# Mutating a minibinder against Sigma-70 region 4

The target is region 4 of Sigma-70 from Bacillota.

Target sequence: MTGEERKAKVHWLMRYRIAENRIERMKAEQERWRQRATSITQRPTYFQYRGKSDQEKMTKEERRRNAMAPVIIRGGRGLSMEDIVAEIEALDHDIQDMVDRALQLRRDIGQAIKALADDREQLVLYYKYCDGLYLEEICVKMGYSYQHLCRIHNRALISLKMSNDE

Starting binder: DKVRELAERILRLAKEFESIDDEDDWRELAREIKRLLEKLASDPDMDDEESEQLAFFADELEFPDDLSSFKAILKDIEKFMEDLKKEDDR

Here is the predicted structure of the unmutated complex.
């Protein structure tokens, strides 16, 4: 098996964990947008005035109206609540699409792993590419030396048949 | 920012490799660089294509047969990290 063939099989197997990482990054970005939305709704915009004399001249009714009505202070490039909601909804859609993709990738990769004849080869690939364990962690779980685990992994890659992508 | 700090840390560790020839030492360095690459690949500010390449590099660091193979992988990583720093500076 050439080095390029080996890389192609490893990259094909890594697709599930890469998809999971992308999902987690999108969720983290979505949470940051939700925090922006919370900050806007929890911090009413102050009435802008030039000094105390202006504020002291306001009637009680004007102050009540200003305190209840948010005043958007224009800074030049402010984010609107509509912009924030649109981004959260776009990320929701993209996250769901990637979750669906990740589930299909796990099924395709799992089928290719199950087609291997050797149970040890199946388990090594499943731990590494589905569960996301480091080789050192797999060594501990299976009771293997690093060198022995690498031999099993290499034999698994030689035997692995990648399915057609759809 | 965190991306720049991690990239600089990876570059410093890669430069330390030029003086290391003991197998236990360079494998330990490989594990540390792998962890940092994966931390960078998980950052929500990282572009999807760059995150994917970082994950591929981190995986390659589990398998070098010898010092020469490790050195070759590190050269590719250094080039990629330098390119990342230039983009972050813009």

All structures and binding outcomes here are computed predictions, not measurements.

## Trial 1: Glu60→Leu

Glu60, in the binder's third helix, forms a salt bridge with target Lys7. Is leucine worth having here?

Result: Probably not; binding is predicted to fall sharply. The variant finds no reliable pose. Leucine cannot pair with lysine, though one lost salt bridge hardly explains so large a drop. The starting design remains the template, the best design so far.

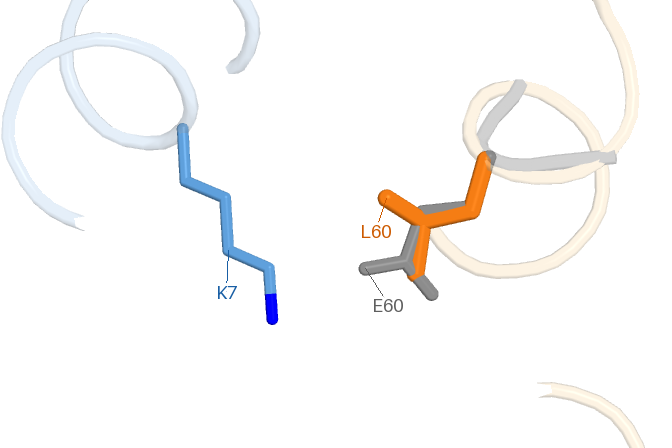
Glu60→Leu near target Lys7, overlaid on the template's pose, with the old side chain gray, the new one orange and target residues blue. Throughout, dashed lines are the polar contacts of just the one model drawn; a bond that most other predictions lack is treated as absent in the text.

## Trial 2: Ser42→Asp, Asp48→Tyr, Ser51→Tyr, Glu62→Trp

Binder Ser42 grazes target Asn21 and Arg25, while Ser51 hydrogen-bonds to both. Asp48 pairs with target Arg22 and Arg25, and Glu62 with Lys128. Should this variant bind worse than the template?

Result: Yes, far worse in the prediction, with no dependable docking. Replacing polar partners with bulky rings may cost charge pairing and cause crowding, but no single mutation can be blamed.

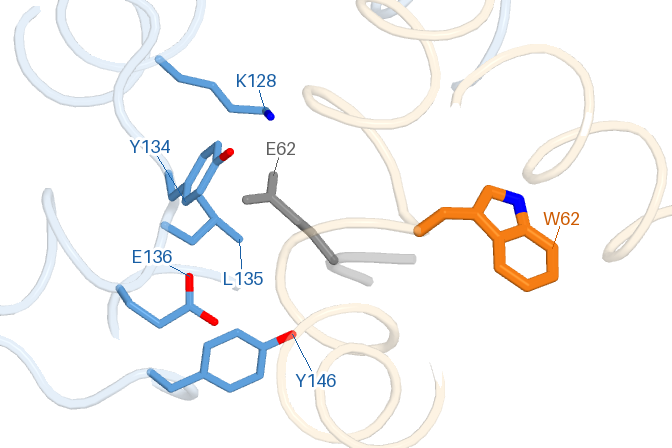
Glu62→Trp on the template's pose, with target Lys128, Tyr134, Leu135, Glu136 and Tyr146.

## Trial 3: Arg27→Val, Ala41→Leu, Asp48→Glu, Glu52→Asn

In the binder's second helix, Arg27 brushes target Tyr146, and Ala41's backbone hydrogen-bonds to Asn21 and Arg25. In the third, Asp48 pairs with target Arg22 and Arg25, and Glu52 rests against Ile18. Is the variant a weaker or stronger partner?

Result: Much weaker, the model suggests, and its placement is uncertain. Keeping a negative charge at position 48 is evidently not enough to preserve this interface.

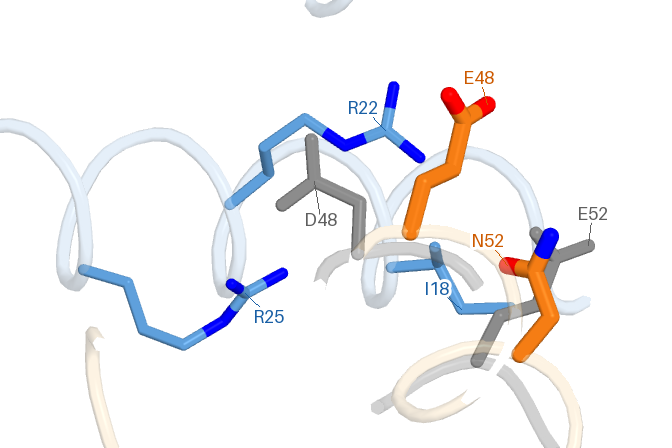
Glu52→Asn and Asp48→Glu on the template's pose, with target Ile18, Arg22 and Arg25.

## Trial 4: Arg27→Lys, Ala41→Gly, Asp48→Gln, Glu52→Pro

The same binder positions change, with their contacts to target Tyr146, Asn21, Arg22, Arg25 and Ile18. Would this variant improve on the template?

Result: No, a large setback is predicted. The binder docks differently, with Pro52 against target Cys150 and Arg151 and the other new residues making no lasting contact. Glycine and proline tend to destabilize helices, and glutamine lacks aspartate's charge; any of these could contribute.

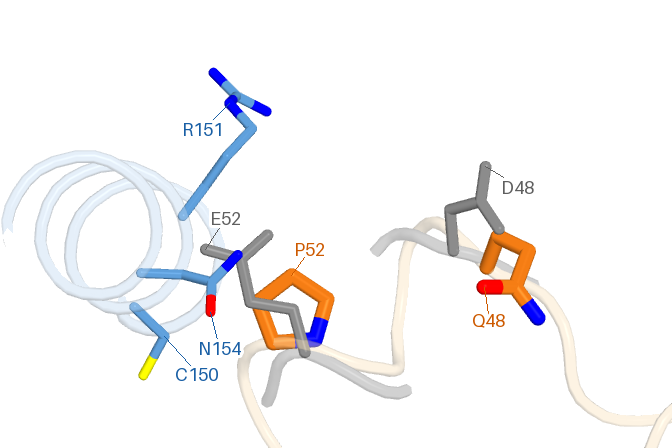
Glu52→Pro and Asp48→Gln, with the old binder overlaid on the new pose and target Cys150, Arg151 and Asn154 drawn.

## Trial 5: Pro44→Tyr, Ala55→Trp, Phe56→Thr, Glu60→Asp

The binder's loop residue Pro44 lies against target Arg25, Ala28 and Arg32. Ala55 just reaches target Met14 and Ile18, Phe56 covers both plus His11, and Glu60 pairs with Lys7. Do these mutations improve complementarity?

Result: No, modelled binding worsens greatly, and no convincing pose emerges. Threonine may cover too little of the nonpolar patch, or tryptophan may not fit beside it.

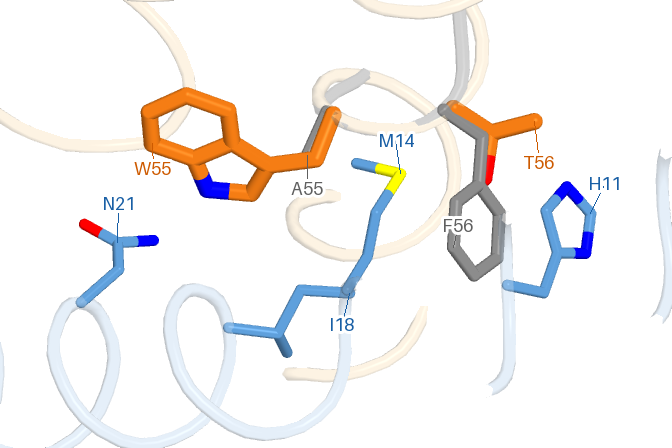
Phe56→Thr and Ala55→Trp on the template's pose, with target His11, Met14, Ile18 and Asn21.

## Trial 6: Ala55→Val

Binder Ala55, in the third helix, only skims target Met14 and Ile18. What is the likely effect of valine?

Result: A predicted gain in binding, so this variant becomes the template. Val55 packs against target Asn21, probably filling space that alanine leaves empty. Elsewhere, binder Arg27 settles against target Tyr146, Arg31 pairs with Glu136, and Pro44 reaches Glu29. Binder Asp45 no longer sits near the like-charged target Glu29. The Glu60 salt bridge also disappears, suggesting it is dispensable.

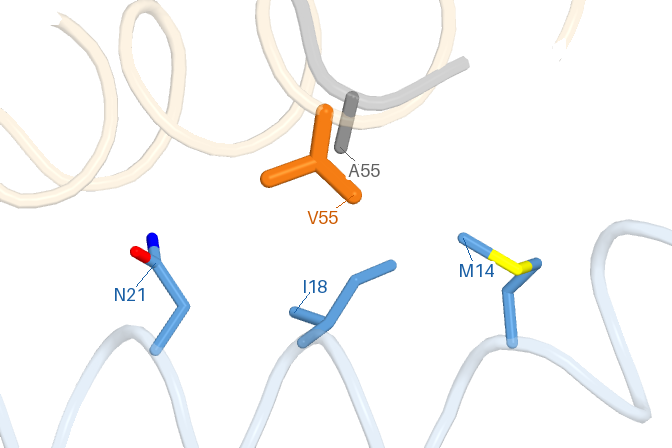
Ala55→Val with target Met14, Ile18 and Asn21.

## Trial 7: Asp43→Asn

Asp43, in a binder loop, has only glancing contact with target Arg25. Is removing its charge worthwhile?

Result: Not for binding; essentially no change is expected. Asn43 is just as peripheral, so the charge probably contributes little. The template keeps aspartate.

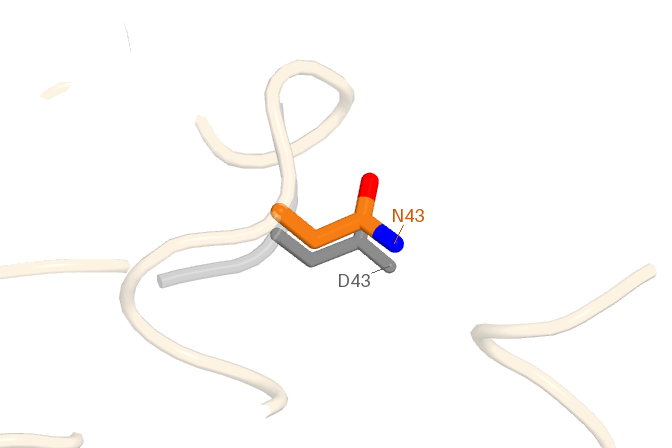
Asp43→Asn, with no target residue close enough to be drawn.

## Trial 8: Phe63→Val

Phe63, in the binder's third helix, nestles against target Lys128, Leu135 and His153. Should valine bind worse?

Result: Yes, predicted binding is far worse, with no trustworthy pose. Valine is also nonpolar but is probably too short to span the surface that the ring covers.

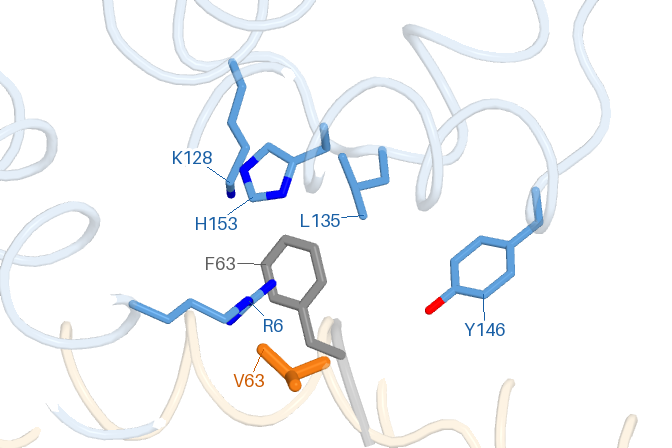
Phe63→Val on the template's pose, with target Arg6, Lys128, Leu135, Tyr146 and His153.

## Trial 9: Phe56→Asn

Binder Phe56 lies across His11, Met14 and Ile18 on a target helix. Does asparagine make a weaker or stronger partner?

Result: Much weaker, by prediction, and the binder has no well-defined placement. A small polar amide is probably a poor substitute for a ring against methionine and isoleucine, which fits the earlier variant containing threonine.

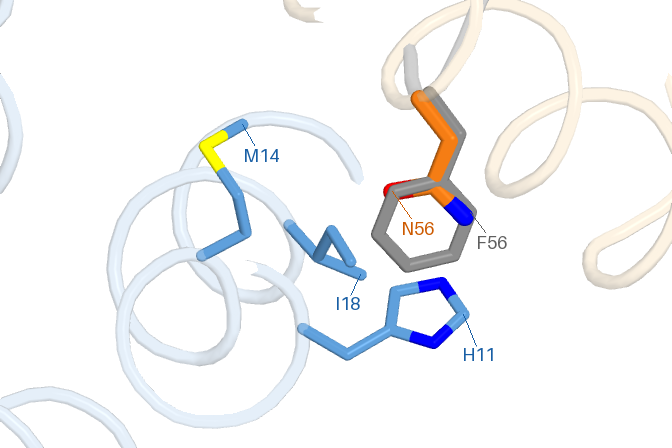
Phe56→Asn with target His11, Met14 and Ile18.

## Trial 10: Glu28→Arg, Arg31→Asn, Val55→Leu, Glu62→Asp

Binder Glu28 makes no lasting contact, Arg31 pairs with target Glu136, and Val55 touches Asn21. Glu62 bridges to target Lys128 and contacts Leu135 and Tyr146. Would this variant be an upgrade?

Result: Yes, an improvement is predicted, and all four mutations enter the template. Leu55 reaches target Ile18 as well as Asn21. Asp62 keeps the Lys128 salt bridge, Asn31 hydrogen-bonds to Glu136, and Arg28 stays out of contact. Binder Phe63 also gains target Cys150. Fuller packing by leucine is a plausible contributor, but its effect is not isolated.

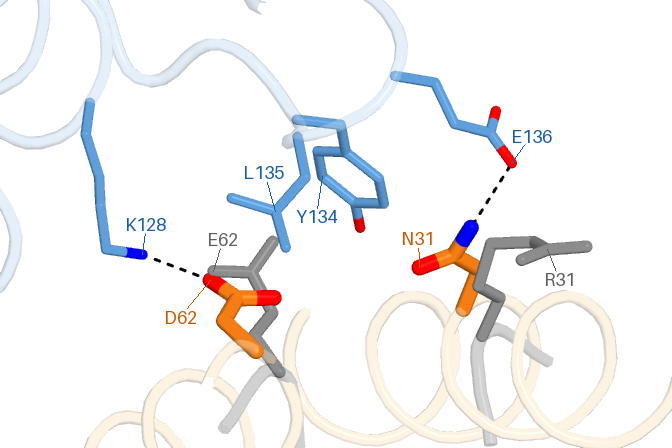
Glu62→Asp and Arg31→Asn with target Lys128, Tyr134, Leu135 and Glu136.

## Trial 11: Arg35→Glu, Asp47→Asn, Glu52→Arg, Glu60→His

Binder Arg35, Asp47 and Glu60 lightly touch target Tyr134, Arg25 and Lys7, respectively, while Glu52 packs against Ile18. Does the fit improve?

Result: No, computed binding deteriorates sharply, leaving no credible pose. The modest original contacts do not explain this. Charge might: the variant loses acids and gains an arginine near an arginine-rich target helix, while Glu35 could repel target Glu136.

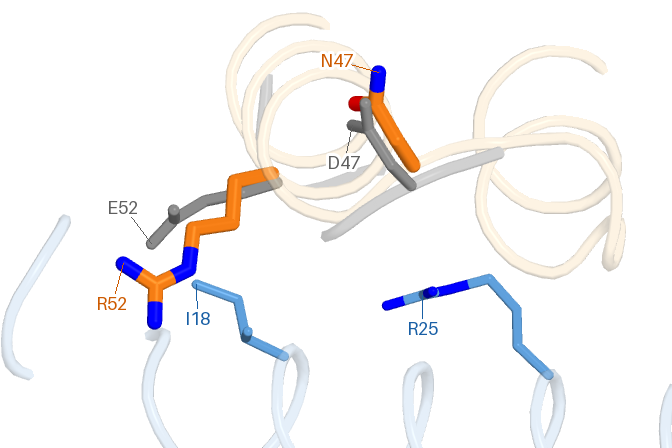
Glu52→Arg and Asp47→Asn on the template's pose, with target Ile18 and Arg25.

## Trial 12: Glu38→Asn, Asp48→Pro, Phe63→Val, Glu82→Arg

Binder Glu38 packs against and hydrogen-bonds to target Tyr134. Asp48 pairs with target Arg22 and Arg25, Phe63 meets Lys128, Leu135, Cys150 and His153, and Glu82 has no steady partner. What is the likely effect?

Result: A predicted loss in binding, so the template stands. Asn38 keeps the hydrogen bond and Arg82 stays out of contact, but Pro48 forfeits both salt bridges and Val63 only grazes the target. Either loss could matter, although the drop is smaller than for Phe63→Val alone on the earlier template.

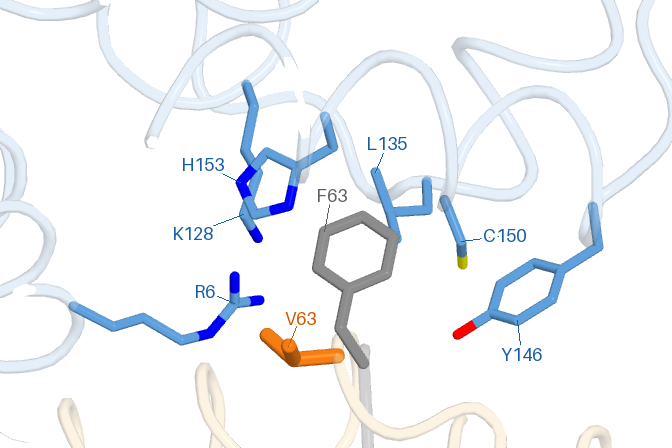
Phe63→Val with target Arg6, Lys128, Leu135, Tyr146, Cys150 and His153.

## Trial 13: Ile20→Ala, Ser42→Ala, Asp59→His, Pro64→Ala

Binder Ile20 makes no lasting contact. Ser42 skims target Asn21, Glu24 and Arg25, and Pro64 skims Tyr146. Asp59 touches target Met14 and forms a salt bridge with Lys128. Are these mutations worth making?

Result: Probably, yes. A gain in binding is predicted, and the variant becomes the template. His59 packs against target Val10 and Tyr129 and hydrogen-bonds to the tyrosine, while Ala42 meets Glu24. Ala20 and Ala64 add no contacts. Binder Lys34 now pairs with target Glu136, and Asp62 gains contacts with Tyr134 and the Leu135 backbone. Together these may outweigh the lost salt bridge, though no mutation earns sole credit.

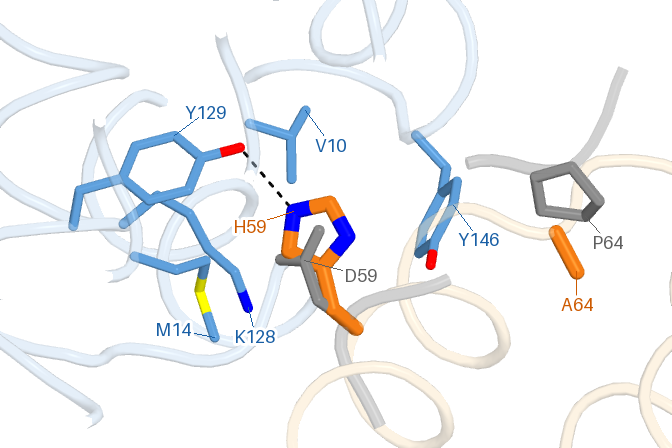
Asp59→His and Pro64→Ala with target Val10, Met14, Lys128, Tyr129 and Tyr146.

## Trial 14: Arg35→His, Ala41→Tyr, Asp47→Ile, Ser51→Thr

Binder Arg35 lies against target Tyr134 and pairs with Glu136, and Ala41's backbone hydrogen-bonds to Asn21. Asp47 brushes target Arg25, to which Ser51 hydrogen-bonds. Should this variant bind worse?

Result: Yes, it is expected to bind far worse. His35 loses the salt bridge, Tyr41 and Thr51 lose the hydrogen bonds, and Ile47 remains marginal. Binder Ala42 and Pro44 also shed packing contacts, perhaps because the bulky tyrosine pushes this region off the target helix.

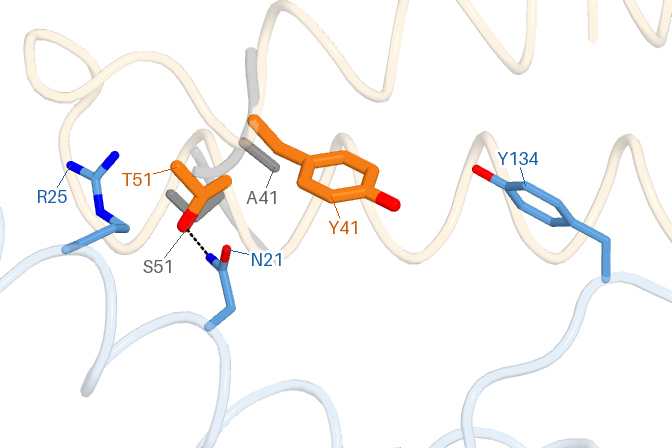
Ser51→Thr and Ala41→Tyr with target Asn21, Arg25 and Tyr134.

## Trial 15: Lys34→Phe, Pro44→Glu, Leu55→Phe, Phe63→Leu

Binder Lys34 touches target Tyr134 and pairs with Glu136, while Pro44 rests on Ala28, Glu29 and Arg32. Leu55 contacts target Ile18 and Asn21, and Phe63 contacts Lys128, Leu135 and His153. Is the variant weaker or stronger?

Result: Much weaker, according to the model, so the template is unchanged. Phe55 adds target Met14 and Arg17, and Leu63 adds Val10. However, Phe34 loses its salt bridge, and Glu44 pairs with target Arg32 as binder Asp45 loses that partner. Touching more residues need not mean fitting better, and the contacts single out no cause.

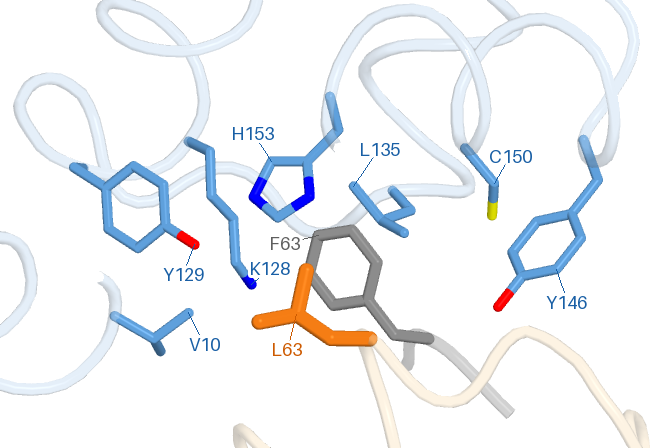
Phe63→Leu with target Val10, Lys128, Tyr129, Leu135, Tyr146, Cys150 and His153.

## What the target wants from a binder

The best design comes from trial 13 and carries Ile20→Ala, Glu28→Arg, Arg31→Asn, Ser42→Ala, Ala55→Leu, Asp59→His, Glu62→Asp and Pro64→Ala. It is predicted to bind far better than the starting design, with a confidently modelled interface.

Final binder: DKVRELAERILRLAKEFESADDEDDWRRLANEIKRLLEKLAADPDMDDEESEQLLFFAHELDFADDLSSFKAILKDIEKFMEDLKKEDDR

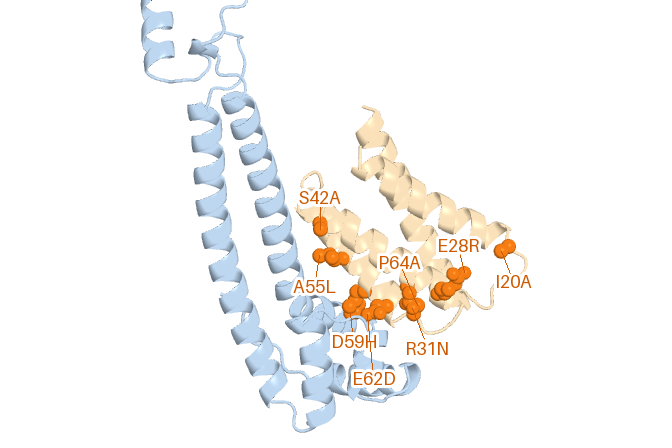
The final complex, with the target pale blue, the binder pale orange and side chains that differ from the start as orange spheres.

The predictions favor aromatic rings at binder positions 56 and 63, covering target Met14 and Ile18 on one side and Leu135 and His153 on the other. Position 55 suits a medium aliphatic side chain, valine or leucine. These three positions have the clearest support, from single mutations.

Evidence for the surrounding residues is less direct. The favored design places binder Asp48 against target Arg22 and Arg25, Ser51 against Arg25, Asp45 against Arg32, and Asp62 against Lys128. Binder Lys34 and Arg35 offer positive charge to target Glu136, while Glu38 and His59 hydrogen-bond to target Tyr134 and Tyr129, respectively. The binder's Ala41, Ala42 and Pro44 sit compactly along the target helix.

The predictions argue against shrinking either phenylalanine. More tentatively, since these mutations come only in groups, they also disfavor large rings at binder positions 41, 51 and 55, removing the acid at 48, and removing the positive charges at 34 and 35.